User: Which surface does this binder cover on the bacterial regulator of nucleoside diphosphate kinase?

The target is: MRSEQTLIVTEADLERLRQVVDHNGGGRTAEFAEMLDAELTRARVVASEEVPPDVVTMNSKVVFEDEQSGERREVTLVYPRDASSDDGRISVLAPIGSALIGLTVGQTITWPLPGGRSKRLRIVAVPYQPEASGHYNL

The starting binder is: MSLEEKAEYYGAKAGEYKLLYEIHKSDLERRYGGKYSPELARELAEIKRQYEENKKRHKEYKKELEKQ

Predicted complex (target, then binder):
Amino acid sequence: MRSEQTLIVTEADLERLRQVVDHNGGGRTAEFAEMLDAELTRARVVASEEVPPDVVTMNSKVVFEDEQSGERREVTLVYPRDASSDDGRISVLAPIGSALIGLTVGQTITWPLPGGRSKRLRIVAVPYQPEASGHYNL
Amino acid sequence: MSLEEKAEYYGAKAGEYKLLYEIHKSDLERRYGGKYSPELARELAEIKRQYEENKKRHKEYKKELEKQ
């Protein structure tokens, strides 16, 4: 029955993410802002104090696993100004970042490859979530 | 787009393609031992090309920002 993934976003993150969407709605970034907005529109919104600790929130560290190889990688989901390809800090404006926000451990994302194939990744842990540590203002 | 927005855009794209390249290359190496079809090789090469192009543009726009 339920094949679609449920997304959970905190009220605080939603407010800041909407500012990101608003500031990137023009020009070449409009497509990515629309993708992020679509994800936010379908999310269940909760208070920061009520978000489950295994949900990917902004500034969370996330471990995911490539379902085909079993390889795991850790990234940090960040706002655009904090992004760095050298440190594994992935912008929420990037398609992979917008697909990660609001997911819970056990859920998956599909990442398109050139030529129409795709790669499937599973969320296996959220080792650091600011809300679980009481850090609500990152 | 402003120079700041362009730098953020290309930086985000570069980060995504770098991650995709590392994951996909590792997957192919694990499954095929580095001997994969020309189609898979072209797929991986295209991911790398996209990473390098976006990284180059990111650096260019960051350099222009430093001039302002």

Reply: It covers a hydrophobic patch that includes the target's Phe64, Val75, Ile90, Ile96 and Trp111, bordered by charged residues such as Glu71, Arg73 and Lys119. The binder's first helix lies across it, and its second helix reaches the edge. All structures and binding effects here come from computation, not measurement.

User: The first step is p.Arg30Tyr. In the binder's first helix, Arg30 hydrogen-bonds to the backbone of the target's Ser69. Does the swap improve binding?

Reply: No, it is predicted to be worse. The modelled placement is too uncertain to assign contacts to Tyr30. Perhaps a rigid ring fits this polar loop less easily than a flexible chain.

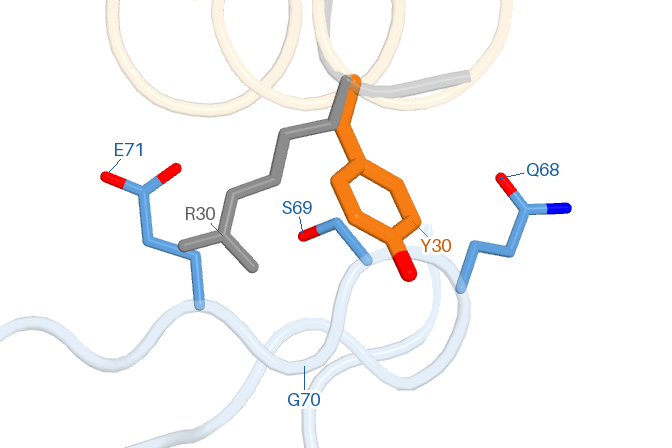
The p.Arg30Tyr swap near the target's Ser69 and Glu71, with the old side chain gray, the new one orange and target residues blue. Here and below, any dashes link polar atoms that lie close in one sampled model; the description keeps to bonds found in a majority of the models.

User: Glu8, early in that helix, rests against the target's Pro80. Would p.Glu8Gln bind more weakly or more strongly?

Reply: Probably neither; the predictions are roughly equal. Gln8 only grazes the target's Asn24 and Pro80, and the charge seems to matter little here.

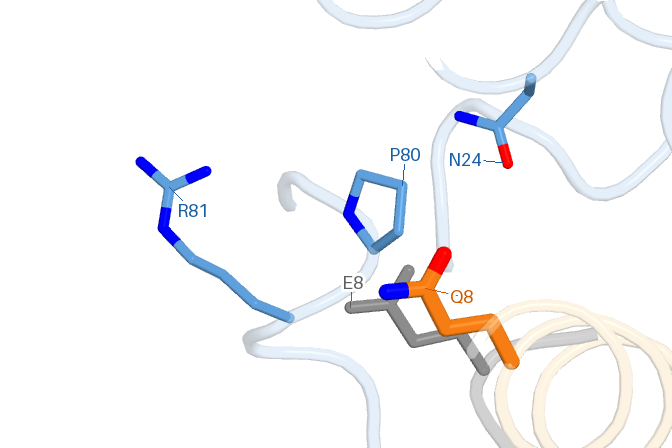
The p.Glu8Gln swap with the target's Asn24, Pro80 and Arg81.

User: Pro38, in the second helix, has no lasting contact with the target. Would p.Pro38Lys make a stronger or weaker candidate?

Reply: Neither; it seems equivalent in the model. Lys38 also stays clear of the target, which probably explains the tolerance.

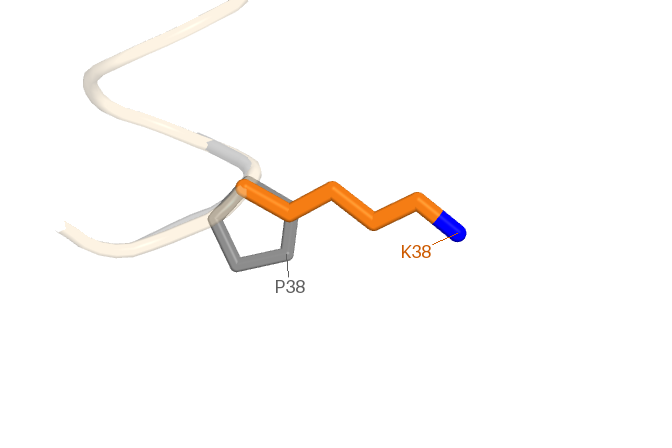
The p.Pro38Lys swap, with no target residue close enough to draw.

User: Arg57, further along that helix, also lacks a steady partner. Does p.Arg57Lys help binding?

Reply: No, the prediction is about the same. Lys57 keeps the positive charge and lies near the target's Arg28, with no evident penalty from the like charges.

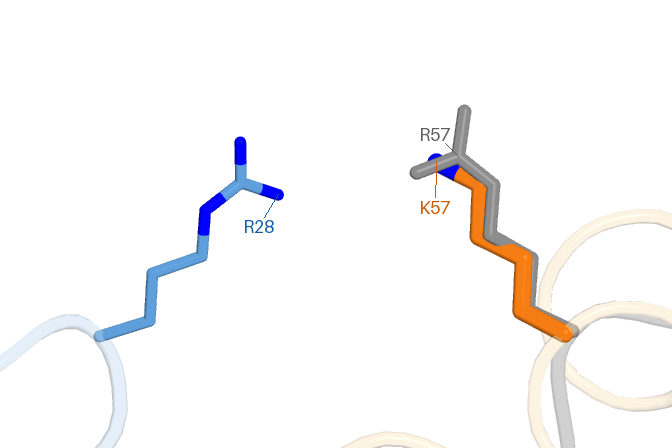
The p.Arg57Lys swap beside the target's Arg28.

User: Back at Arg30 and its bond to the target's Ser69 backbone, would p.Arg30Lys weaken or strengthen binding?

Reply: Probably neither, by prediction. Lys30 trades that bond for a salt bridge with the target's Glu71, while the binder's Glu22 loses its bridge to Arg73. The gains and losses may cancel.

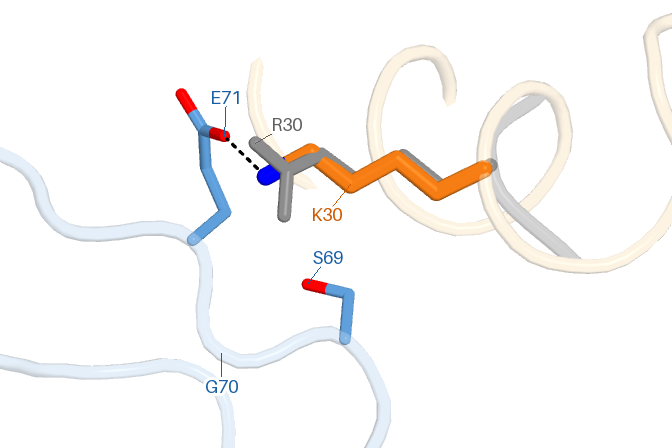
The p.Arg30Lys swap with the target's Ser69, Gly70 and Glu71.

User: Would p.Arg30Met, replacing that same hydrogen-bonding arginine with an uncharged chain, be a stronger or weaker candidate?

Reply: It too looks equivalent in the model. Met30 just brushes the target's Ser69 and Glu71, so neither the charge nor the bond seems essential. Arginine, lysine and methionine share a flexibility that tyrosine lacks. The working design remains the starting sequence.

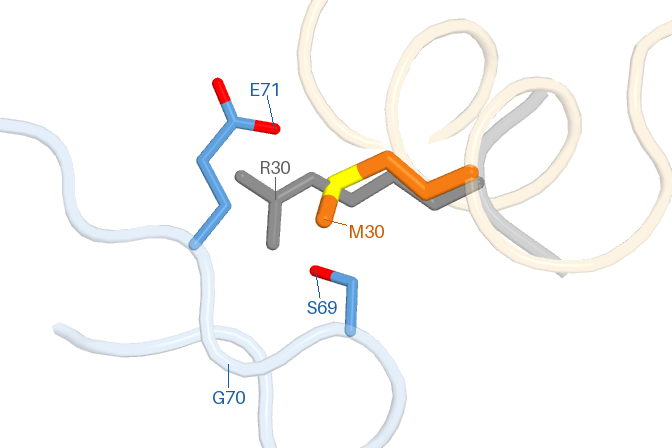
The p.Arg30Met swap with the target's Ser69, Gly70 and Glu71.

User: Glu16, midway along the first helix, lies against the target's Ala94, Pro95, Ile96 and Trp111, hydrogen-bonding to Trp111 and the Ile96 backbone. Does the binder do better with p.Glu16Asn?

Reply: Yes, far better by prediction, and this becomes the working design. Asn16 keeps the backbone bond and still touches Ala94, Pro95 and Trp111, though the bond to Trp111 goes. The binder's Ala12 now meets the target's Leu93, and Glu43 meets Pro114. A short, neutral side chain may settle into this largely nonpolar spot more easily than a longer, charged one.

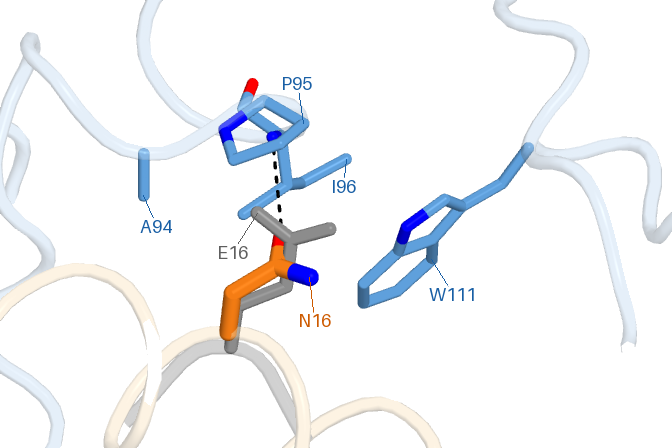
The p.Glu16Asn swap with the target's Ala94, Pro95, Ile96 and Trp111.

User: Starting from Asn16, with its bond to the target's Ile96 backbone, would p.Asn16Gln bind more weakly or more strongly?

Reply: Much more weakly, the model suggests. Gln16 keeps the bond and adds contact with Ile96, but the binder's Ala12 loses Leu93 and Ala94, and His24 loses its bond to Lys119. Glutamine is neutral yet as long as glutamate, so length is the likelier issue: an extra methylene may hold the helix away from the surface.

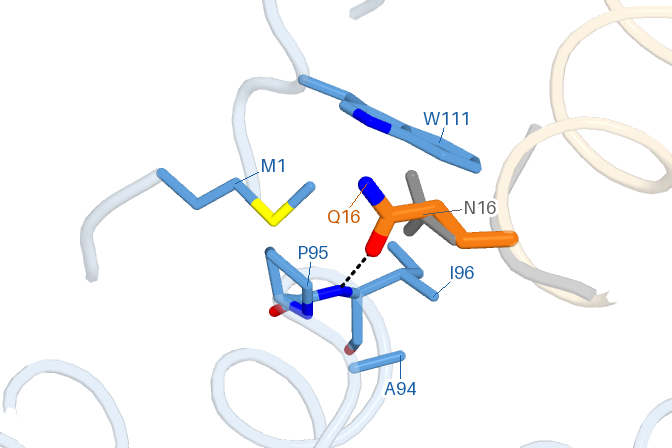
The p.Asn16Gln swap with the target's Ala94, Pro95, Ile96 and Trp111.

User: Asp27, in the first helix, touches the target's Ser69 and forms a salt bridge with Lys119, close to the like-charged Asp66. Is p.Asp27His a stronger or weaker candidate?

Reply: Weaker, according to the prediction. His27 lies against Gln68 and Ser69 and hydrogen-bonds to Lys119, but the salt bridge is gone. That charge pairing is apparently worth more than relief from Asp66.

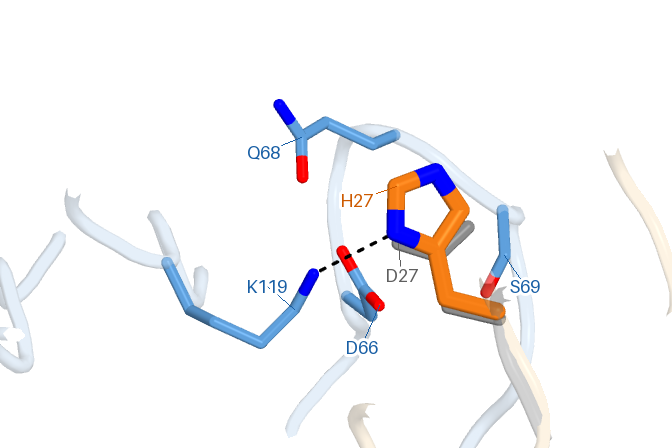
The p.Asp27His swap with the target's Asp66, Gln68, Ser69 and Lys119.

User: A turn further on, Arg31 leans on the target's Gln68. Does p.Arg31Asn give better binding?

Reply: No, the computed result is worse. Asn31 has no stable contact, probably because it is too short to reach. Elsewhere the binder's Asn16 gains a bond to Trp111, but Ile23 loses Asp66 and Glu43 loses Pro114.

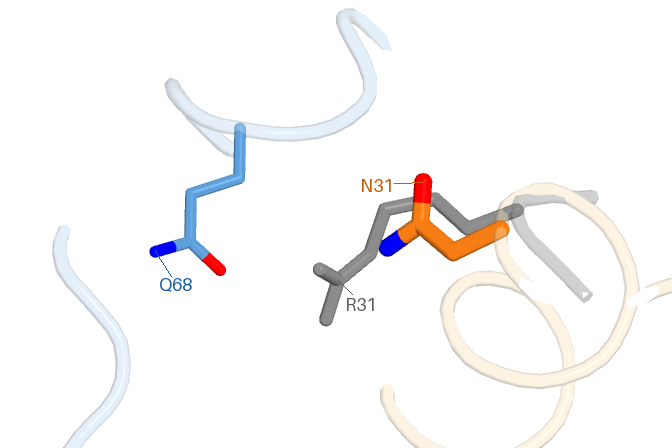
The p.Arg31Asn swap beside the target's Gln68.

User: His24, in the same helix, contacts the target's Leu113 and Lys119 and hydrogen-bonds to the lysine. Would p.His24Phe bind more weakly or more strongly?

Reply: More strongly, the model suggests, so it joins Asn16 in the working design. Phe24 gives up those contacts and sits against the target's Pro114. The binder's Leu19 also reaches Ile96, although Ile23 loses Phe64 and Asp66, and Lys18 loses its bridge to Asp86. Aromatic rings pair well with proline, and that nonpolar contact may outweigh the losses.

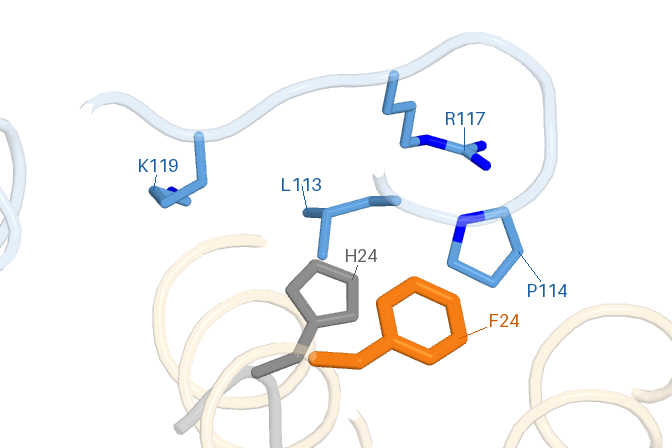
The p.His24Phe swap with the target's Leu113, Pro114, Arg117 and Lys119.

User: Glu43, in the second helix, now only skims the target's Pro114 and Gly115. Would p.Glu43Lys be a stronger or weaker candidate?

Reply: Neither; it is predicted to be equivalent. Lys43 rests on Pro114, which has no charge to respond to the reversal.

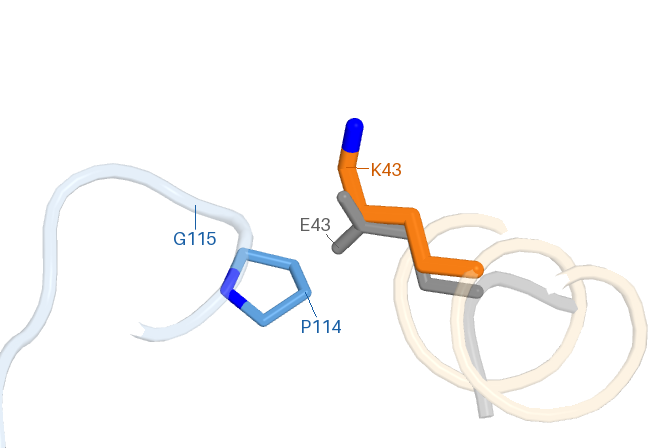
The p.Glu43Lys swap with the target's Pro114 and Gly115.

User: Does p.Glu43Asp, shortening that same lightly engaged glutamate, improve binding?

Reply: No, modelled binding is about the same. Asp43 also meets Pro114, and the binder's Tyr32 gains a hydrogen bond to the target's Arg117. This edge position seems indifferent to these changes in length and charge, and Glu43 stays.

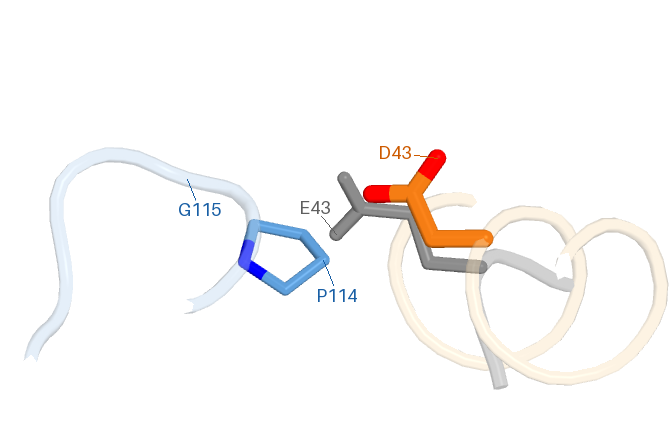
The p.Glu43Asp swap with the target's Pro114 and Gly115.

User: His58, late in the second helix, makes only glancing contact with the target's Ala83. Would p.His58Ala weaken or strengthen binding?

Reply: It is expected to weaken it greatly. Ala58 has no steady contact, but losing so faint a touch does not explain so large a drop.

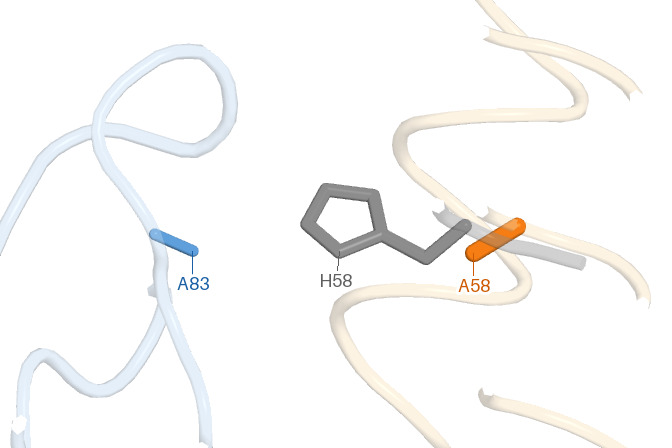
The p.His58Ala swap beside the target's Ala83.

User: What about p.His58Gln, putting a polar amide where the histidine grazes the target's Ala83: stronger or weaker?

Reply: Far weaker again in the model. Gln58 does not hold on to the target, and the binder's Lys59 loses its salt bridge with Asp86. That loss is not seen with alanine, so it cannot explain both results. The histidine ring may support the binder's own shape, but that is conjecture.

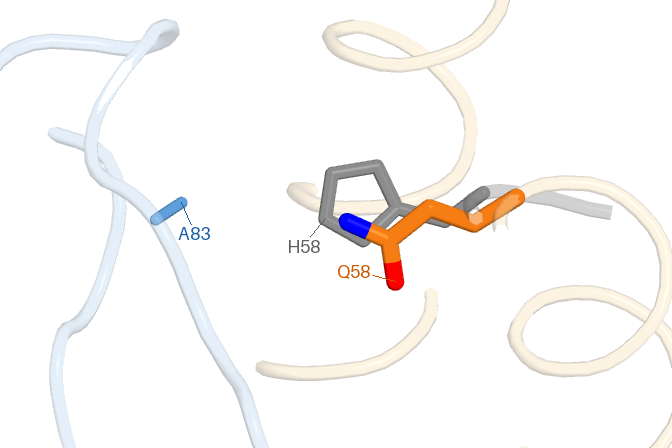
The p.His58Gln swap beside the target's Ala83.

User: Gly11, in the first helix, is just within reach of the target's Ala83. Is binding better with p.Gly11Val?

Reply: No, it is predicted to be about the same. Val11 nestles against Ala83, Ser84 and Ser85, while the binder's Lys59 loses its bridge to Asp86, possibly offsetting the added contact.

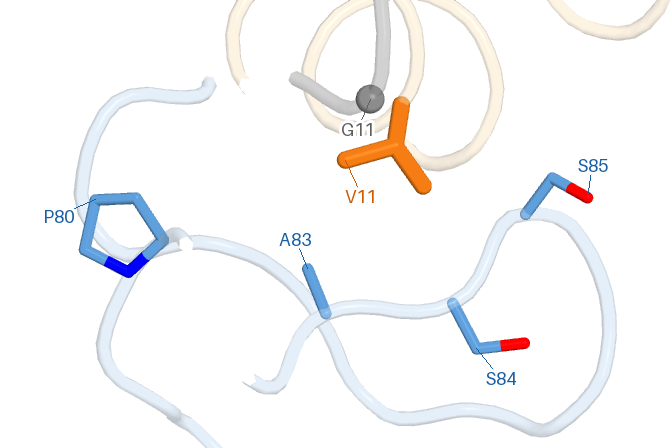
The p.Gly11Val swap with the target's Pro80, Ala83, Ser84 and Ser85.

User: One turn along, Ala14 lightly touches the target's Ser85. Would p.Ala14Tyr bind more weakly or more strongly?

Reply: More weakly, the prediction says. Tyr14 presses against Ser85 and hydrogen-bonds to the target's Asp86, and the backbone of the binder's Gly15 bonds to Ser85. These gains do not account for the result; the ring may simply be too bulky beside this loop.

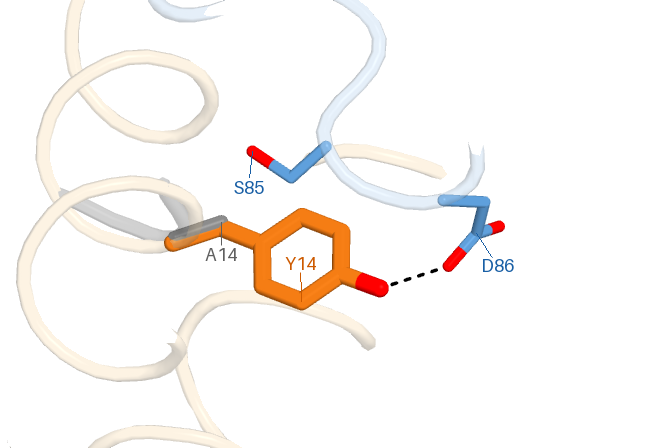
The p.Ala14Tyr swap with the target's Ser85 and Asp86.

User: Which design comes out best overall?

Reply: The one carrying p.Glu16Asn and p.His24Phe. It is predicted to bind far better than the start, and its interface is modelled with confidence.

Its sequence is: MSLEEKAEYYGAKAGNYKLLYEIFKSDLERRYGGKYSPELARELAEIKRQYEENKKRHKEYKKELEKQ

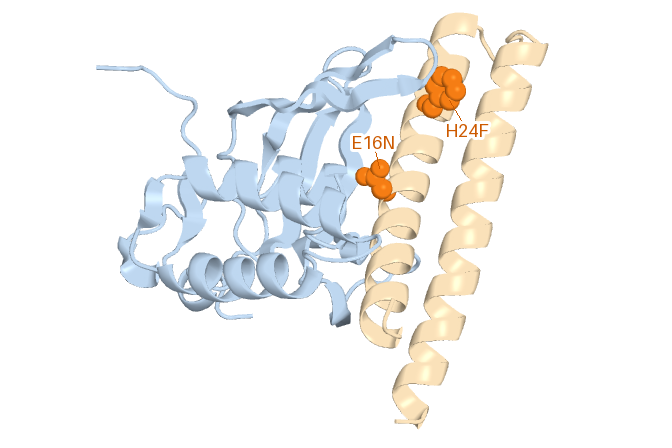
The whole final complex, with the target pale blue, the binder pale orange and the side chains that differ from the start as orange spheres.

User: So what does this target want from a binder?

Reply: The predictions favor a helix lying close along the hydrophobic patch. At its centre, the binder's Leu19 meets the target's Phe64, Val75, Ile90 and Ile96, while Leu20 meets Trp111 and Ala12 meets Leu93 and Ala94. Tyr9 and Lys13 extend the interface to the target's Phe32. None of those binder positions is swapped here, so their roles rest on contacts alone.

The tested preferences are a short, neutral asparagine at binder position 16, bonding to the target's Ile96 backbone, and a nonpolar ring at 24, against Pro114. Around the rim, the predictions favor an acid at 27 for the target's Lys119, the long arginine at 31, and a flexible chain at 30. Histidine is worth keeping at 58, though the reason is unclear. Positions 8, 11, 38, 43 and 57 tolerate the swaps tried.

The choices to avoid, by prediction, are the longer glutamate or glutamine at 16, tyrosine at 14 or 30, histidine at 27, asparagine at 31, and alanine or glutamine at 58.